# Tuning a nanobody against a RelE/ParE family toxin

The target is a RelE/ParE family toxin, or possibly one domain of it, from a Streptosporangiales type II toxin-antitoxin system.

Target sequence: MYAVHVGSEVAEAQIDDLSDPEVDVLLEIYEVLRLTPGNGRMLSPRGNMYVWDYKGISVTYILLAEQGEVAVLRVDRFPV

Starting nanobody (VHH): QVQLVESGGGMVQPGGSLRLSCAASGFTFSDYEMAWVRRAPGKGPEWVSTISPSGGDTYYADSVKGRFTISRDNAKNTLYLQMNSLKPEDTALYYCARILFTDSGYDYPYDIYWGQGTQVTVSS

Co-folded model of the target and the binder:
């Protein structure tokens, strides 16, 4: 299991702006990231930055595999 | 304050070309790896291309290899994306991104910045 934490001031501000239903979606994404963060879509060719999309929320994160951690860097909305 | 301003988007027919520009300010541009990221309707961000700080190394998503060329002019603090042989599936909002790539430990800073984007629409 991976420890998921917010790793940027950008992500903190974005999360603070979410509605209650959107927070529920984010929490579902966090459950996936705790288990299988390596299954995300790669955002960097160097291999440690990923995106997970779910129900109009995109989470951009760094996978710190040696530390067993996921650092959330952005939480963006997108139209579905 | 980091600012990235994309421009050069527009509407083109399939097979057409566009050149995107990104003006960077508020940081030492030549120190950073830069990227283009796009967001198609109804989808989250998708990586397009990355360029090293010096411009010596470039990387492309398979879907754009051979059609797109990333470049930078560090004297002008500007990132470019030349897009040729455009297809309808390239329709997206294109973002210029400063992406910190690192495999360091827990306590290093993590920030991803991108601008407001420039719209590219490819349709007949």
């Amino acid at each position: 299991m991976y420890a998921v934490h917010v790793g940027s001031e950008v992500a903190e501000a974005q999360i603070d702006d979410l509605s209650d239903p959107e927070v529920d979606v984010l929490l579902e994404i966090y459950e996936v990231l705790r288990l299988t963060p390596g299954n995300g879509r790669m955002l960097s060719p160097r291999g440690n930055m990923y995106v997970w999309d779910y129900k109009g929320i995109s989470v951009t994160y760094i996978l710190l595999a040696e530390q067993g951690e996921v650092a959330v860097l952005r939480v963006d909305r997108f139209p579905v | 304050q980091v600012q990235l301003v994309e421009s050069g988007g527009g509407m083109v027919q399939p097979g057409g070309s566009l050149r995107l520009s990104c003006a960077a300010s508020g940081f030492t541009f030549s120190d950073y790896e830069m990227a283009w990221v796009r967001r198609a309707p109804g989808k989250g961000p998708e990586w397009v291309s990355t360029i090293s700080p010096s411009g010596g190394d470039t990387y492309y998503a398979d879907s754009v290899k051979g059609r797109f060329t990333i470049s930078r002019d560090n004297a002008k603090n500007t990132l470019y994306l030349q897009m040729n042989s455009l297809k309808p599936e390239d329709t997206a909002l294109y973002y210029c991104a400063r992406i910190l790539f690192t495999d360091s430990g827990y306590d290093y800073p993590y920030d991803i910045y991108w601008g407001q984007g420039t719209q590219v629409t490819v349709s007949s």

Numbering is sequential along each chain, with no antibody scheme. The site on the target spans strands carrying M49, I62, L73 and R74, the loop from R41 to N48, and the stretch from G7 to V10.

All structures and binding effects here are computed, not measured. Each mutant swaps binder residues in the parent, meaning the best design so far.

## 1. E33D, T50I, Y113I

This triple mutant is predicted to bind about as tightly as the parent, which stays. In CDR1, the shorter D33 keeps the salt bridge to target R46. I50 in CDR2 gains packing against target S44 and P45, while I113 in CDR3 only grazes target R74.

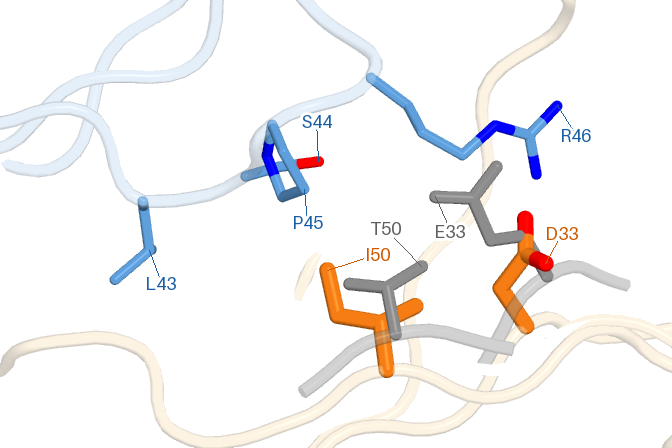
T50I and E33D near target L43, S44, P45 and R46, with old side chains gray, new ones orange and target residues blue. In every panel, a dashed line is a polar contact in that particular model; the text follows the consensus of the predictions, so the two can differ.

## 2. Y59I, D103S, G105Y

Scored against the parent, this mutant has equivalent predicted binding and is not kept. I59 in CDR2 rests on target P45 as the tyrosine does, so that contact seems not to need a ring. CDR3 positions 103 and 105 have no lasting target contact before or after.

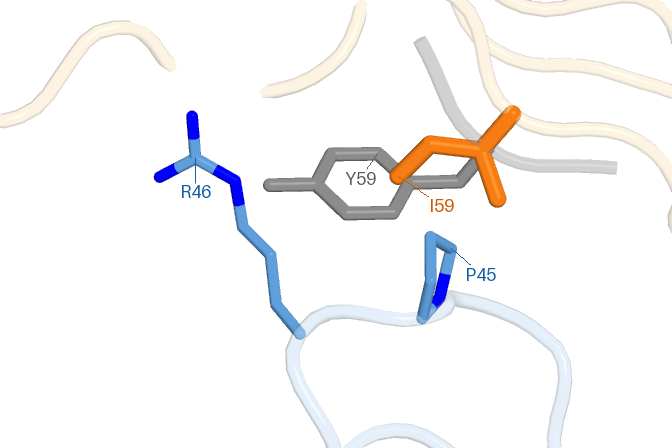
Y59I beside target P45 and R46.

## 3. L100Y

L100Y versus the parent is a tie in predicted binding, so the parent stays. This CDR3 leucine has no steady partner, and tyrosine only brushes target M49, probably too lightly to matter.

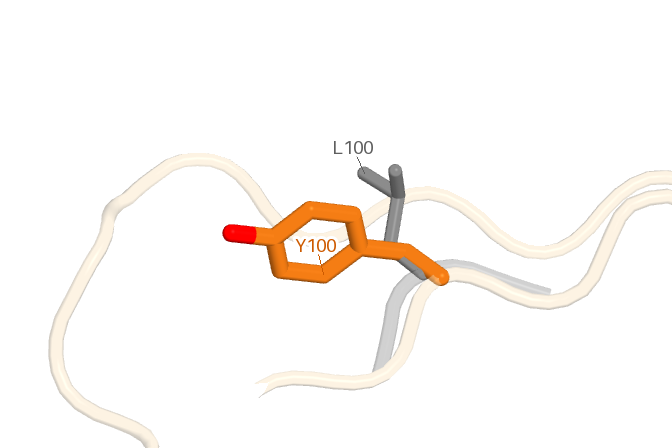
L100Y, with no target residue close enough to draw.

## 4. F101D

Of the parent and F101D, neither is predicted to bind better, and F101 remains. The CDR3 ring lies against target R46 and N48, whereas aspartate forms a salt bridge with that arginine. Packing and charge pairing appear to trade evenly here.

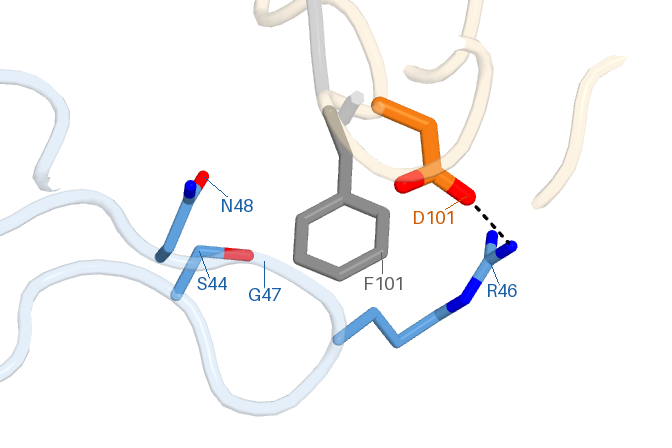
F101D near target S44, R46, G47 and N48.

## 5. Y59M

Y59M is a predicted gain for binding and becomes the parent. Both side chains sit against target P45. Flexible methionine may fit the proline ring more comfortably than tyrosine or branched isoleucine, but the contacts alone don't explain the gain.

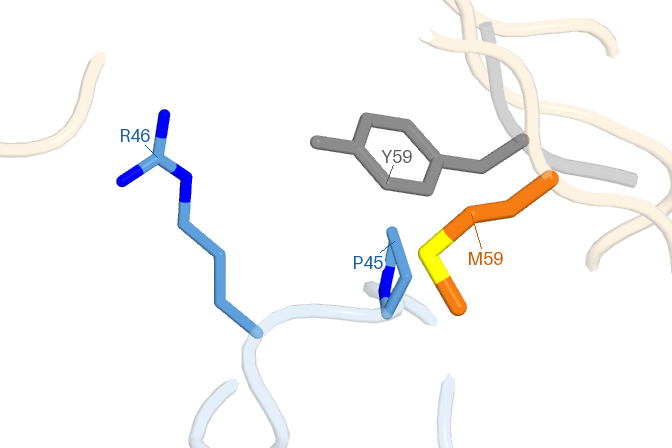
Y59M beside target P45 and R46.

## 6. I112Y

Taken alone, I112Y is expected to bind less tightly than the parent and is dropped. I112 in CDR3 contacts target M49 and R74, with a backbone hydrogen bond to the latter. Tyrosine also reaches target L73, but the bond disappears. The bulky ring may push the backbone out of position.

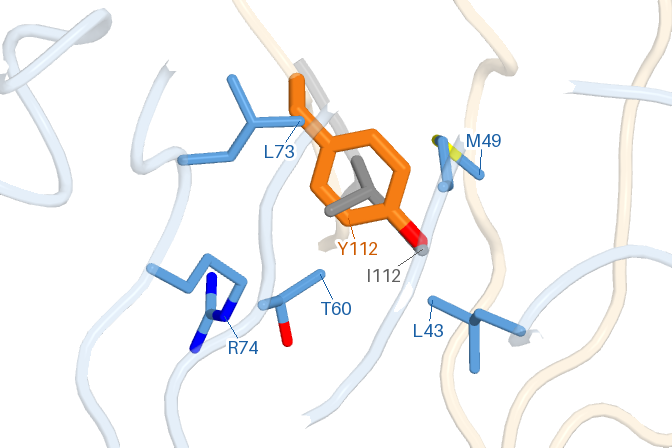
I112Y among target L43, M49, T60, L73 and R74.

## 7. F101S, P109S, Y110F

Compared with the parent, this CDR3 mutant is computed to bind worse and is discarded. In the parent, F101 leans on target S44 and R46, Y110 covers target I62 and L73, and P109 has no stable contact. The mutant cannot be placed reliably on the target, so there are no new contacts to explain the loss.

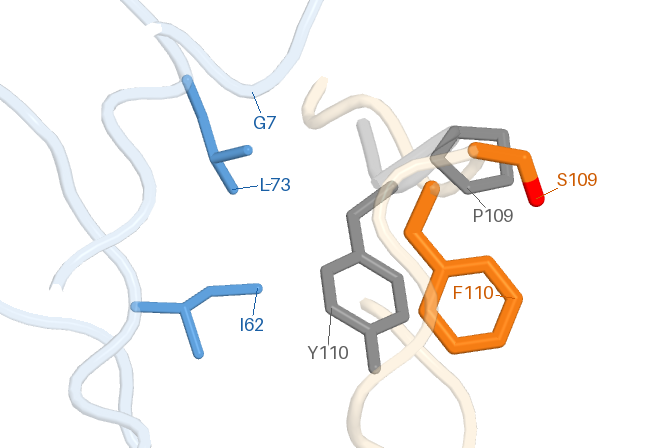
Y110F and P109S with target G7, I62 and L73.

## 8. T50F, Y108I

Between this mutant and the parent, the better predicted binder is the parent, which stays. F50 keeps contact with target P45 and adds R46. In CDR3, however, Y108 lies on target L64 and A71 and hydrogen-bonds to target E69, while isoleucine merely skims target N48 and L64. Losing the tyrosine is a plausible cause, though F50 could contribute.

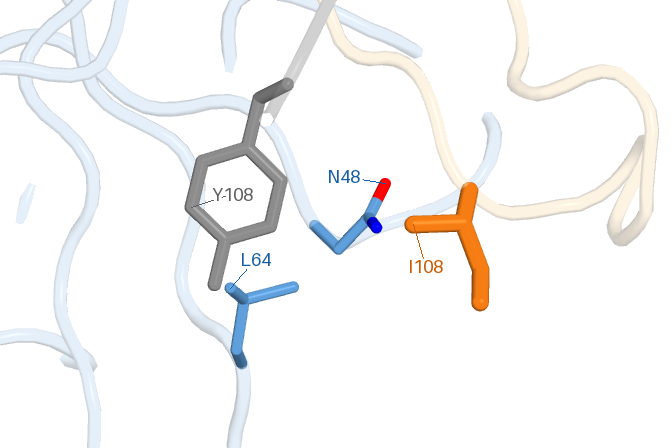
Y108I near target N48 and L64, with the old binder laid onto the new pose.

## 9. Y108N

Y108N is a predicted loss for binding and is not kept. Asparagine gives up the packing on target L64 and A71 and the hydrogen bond to target E69. This single swap suggests that a polar group is not enough without the ring's reach and surface.

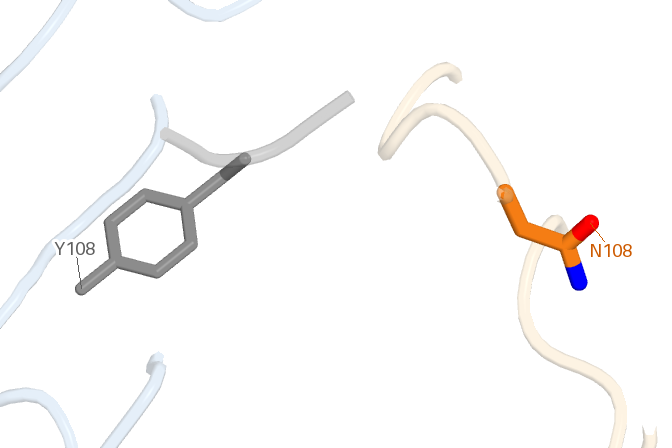
Y108N, with the old binder overlaid on the new pose and no target residue near enough to draw.

## 10. I99F, I112L

Together, these CDR3 swaps are predicted to tighten binding, and both enter the parent. F99 keeps isoleucine's contact with target M49 and adds S44. L112 adds target L73 while holding M49 and R74, and unlike tyrosine it preserves the backbone hydrogen bond. Binder D111 also gains a hydrogen bond to the backbone of target E9. Better filling of a largely nonpolar surface is a likely reason, but neither swap can be credited alone.

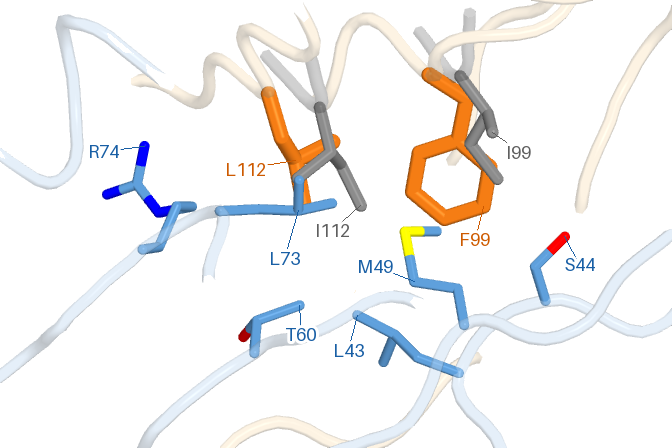
I112L and I99F with target S44, M49, L73 and R74.

## 11. E33S

Set against the parent, E33S has worse computed binding, so glutamate stays. The salt bridge to target R46 is lost, and serine finds no steady partner. Since aspartate keeps that bridge in mutant 1, charge probably matters more than length.

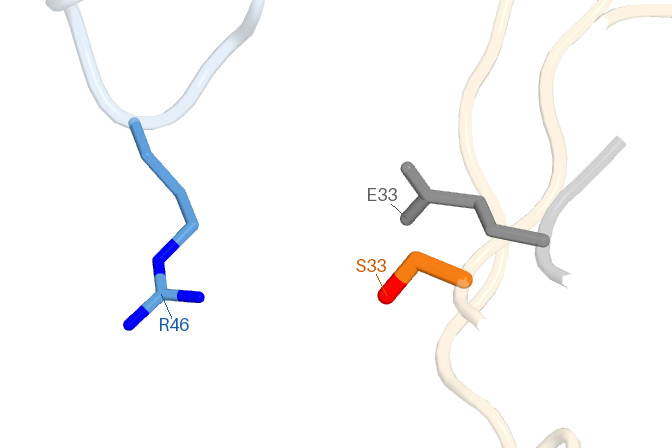
E33S beside target R46.

## 12. M59D, L112E

In predicted binding, this pair versus the parent goes to the parent by a wide margin. D59 only grazes target P45 and R46, and E112 loses leucine's whole hold on target M49, L73 and R74. New contacts elsewhere, including a salt bridge from binder R39 to target D76, do not compensate. Carboxylates are costly to strip of water, which likely makes them poor partners for these nonpolar patches.

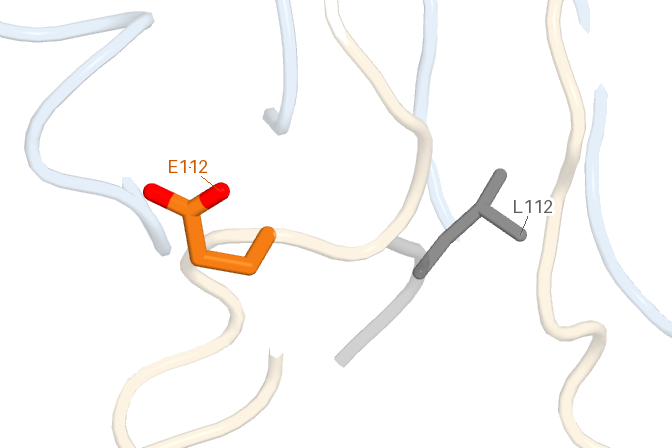
L112E, with the old binder laid onto the new pose and no target residue within drawing range.

## 13. M59D, F99V, Y110Q

Of the parent and this mutant, the parent is by far the better predicted binder and stays. D59 loosens on target P45, and V99 loses target M49. Where Y110 spreads over target G7, I62, A71 and L73, glutamine just brushes target G7 and S8. Binder D111 also loses its bond to the target E9 backbone. Several hydrophobic contacts weaken at once, so the blame cannot be divided.

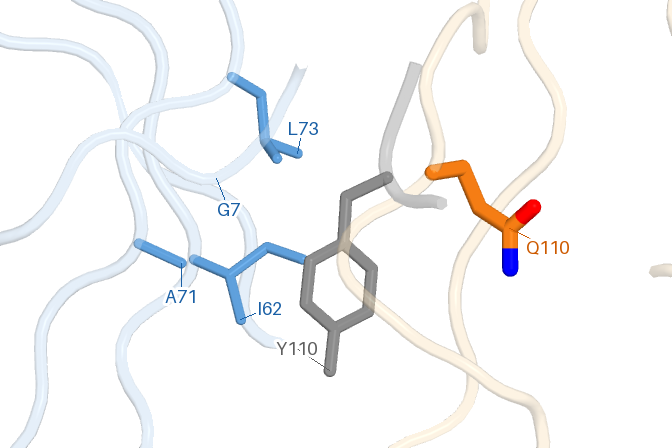
Y110Q with target G7, I62, A71 and L73.

## 14. M59Y, F99D, F101I

This combination is a modelled loss for binding and is dropped. Y59 meets target R46 instead of P45, D99 hardly reaches target S44 and M49, and I101 keeps target R46 while adding G47. Binder Y110 slips off target I62. Undoing Y59M and removing the ring at 99 may both contribute.

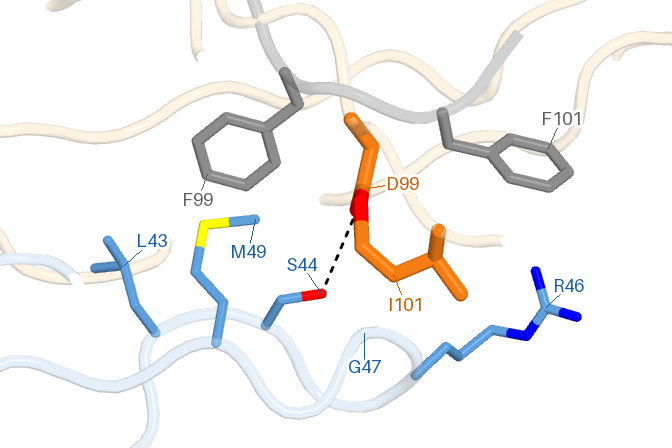
F99D and F101I near target S44, R46, G47 and M49.

## 15. D111L

On its own, D111L is expected to bind less tightly than the parent and is not kept. This CDR3 aspartate sits near the like charge of target E9, but it also hydrogen-bonds to the backbone of target E9 and V10 and rests against V10. Leucine contacts target M49 instead. The lost bonds apparently outweigh any relief from repulsion, even with a new salt bridge between binder R39 and target D76.

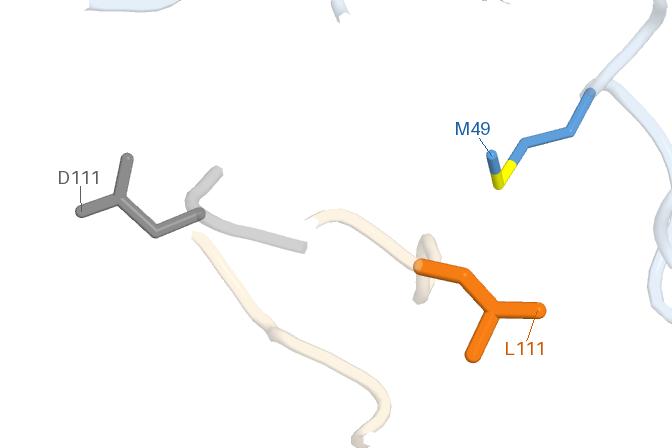
D111L near target M49, with the old binder overlaid on the new pose.

## 16. G56D, L100F, D103G

Scored against the parent, this mutant has better predicted binding, and all three swaps carry forward. Positions 56 in CDR2 and 103 in CDR3 make no steady target contact either way. L100 touches target I62 in this parent, while F100 only skims target R46. These contacts don't explain the gain, though a change in loop shape is possible.

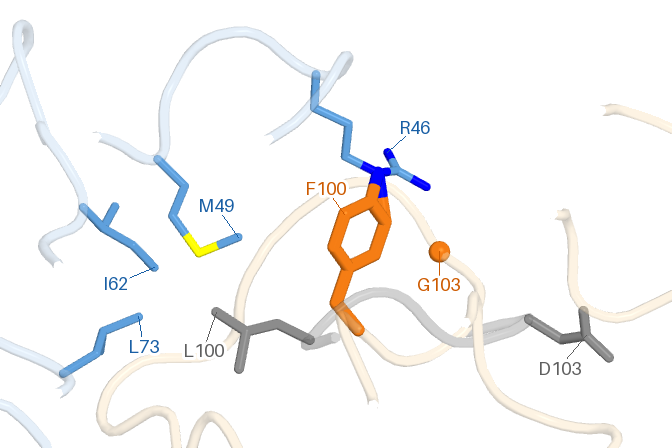
L100F and D103G with target R46, M49, I62 and L73.

## 17. G105L, D111N, L112V

This mutant versus the parent gives the predicted advantage to the parent, which stays. Position 105 still has no partner, and N111 keeps the bonds to the target E9 and V10 backbone. V112 holds target R74 but loses L73. Valine's shorter reach is a reasonable suspect, although the charge change at 111 could also count.

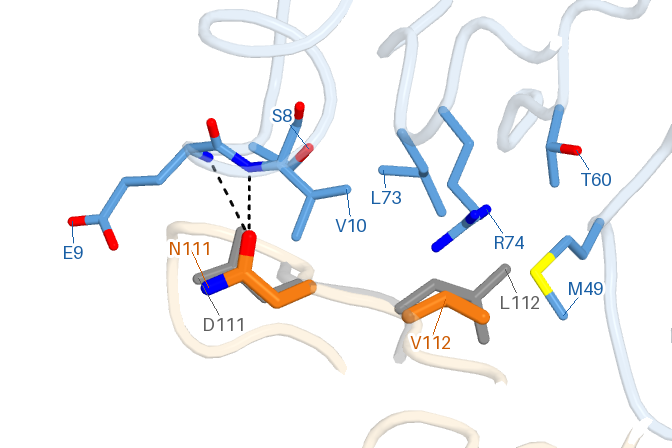
L112V and D111N near target E9, V10, L73 and R74.

## 18. P109Q

Of the parent and P109Q, the parent is predicted to bind better, so proline remains. P109 only grazes target G7, and glutamine makes no lasting contact. Around it, contacts shift: binder Y106 leaves target I62 and binder D111 loses its bond to target E9, while others form, such as binder F101 with target L64. Proline's rigidity may help hold CDR3 in register.

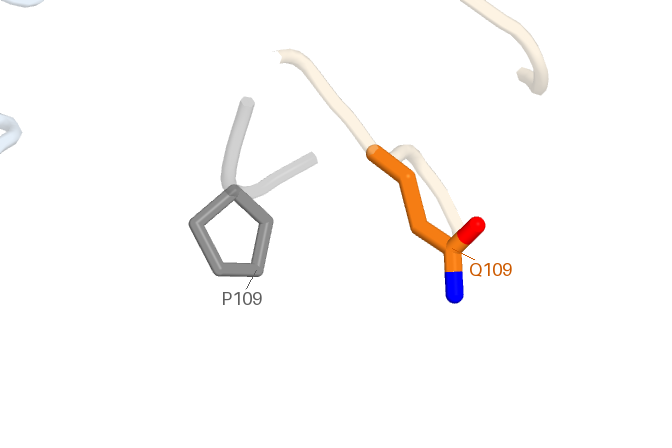
P109Q, with the old binder laid onto the new pose and no target residue close enough to show.

## 19. F99D

F99D is a large predicted loss for binding and is discarded. Aspartate hydrogen-bonds to target S44 but gives up the ring's packing on target S44 and M49, and binder D111 loses its hold on target V10. A small charged group seems unable to replace hydrophobic bulk here.

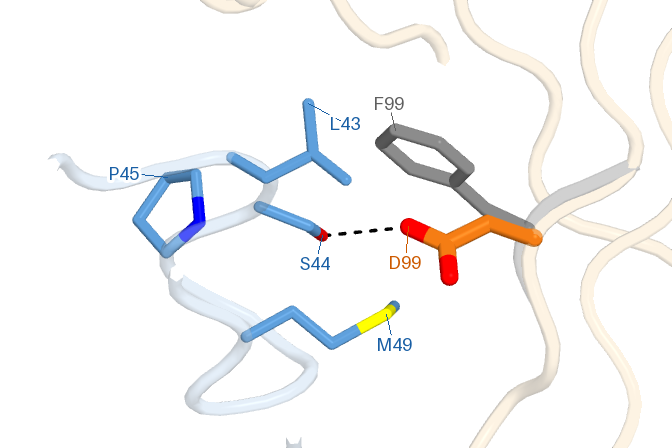
F99D among target L43, S44, P45 and M49.

## The best design and what this target wants

The best design is mutant 16, which carries G56D, Y59M, I99F, L100F, D103G and I112L. It is predicted to bind far better than the start, with moderate confidence in the modelled interface.

Final sequence: QVQLVESGGGMVQPGGSLRLSCAASGFTFSDYEMAWVRRAPGKGPEWVSTISPSGDDTMYADSVKGRFTISRDNAKNTLYLQMNSLKPEDTALYYCARFFFTGSGYDYPYDLYWGQGTQVTVSS

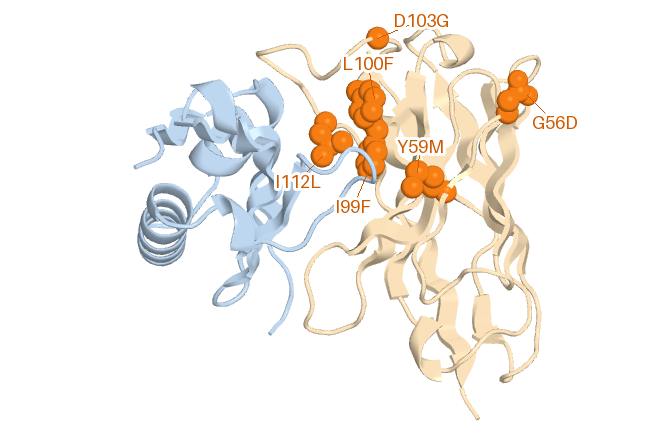
The whole final complex, with the target pale blue, the binder pale orange and side chains that differ from the start as orange spheres.

The predictions favor a CDR3 that covers the target's strands with well-fitted hydrophobic side chains. That means F99 on target M49, paired with L112, which reaches target L73 while keeping its backbone bond to target R74. Tyrosines at binder 106, 108 and 110 extend the packing, though only Y108 is tested alone. Binder D111 bonds to the target E9 and V10 backbone, and P109 may support the loop's shape.

At the target's loop, the predictions favor an acid at binder 33 for target R46 and methionine at binder 59 for target P45. Binder framework residues V37, W47 and W114, none of them varied, gather around target L43.

The predictions disfavor aspartate at binder 99, tyrosine at 112, and loss of the acid at 33, the ring at 108, the proline at 109 or the hydrogen bonding at 111. Acids at binder 59 and 112, valine at 99 or 112, and glutamine at 110 also look best avoided, although that evidence comes only from combined swaps.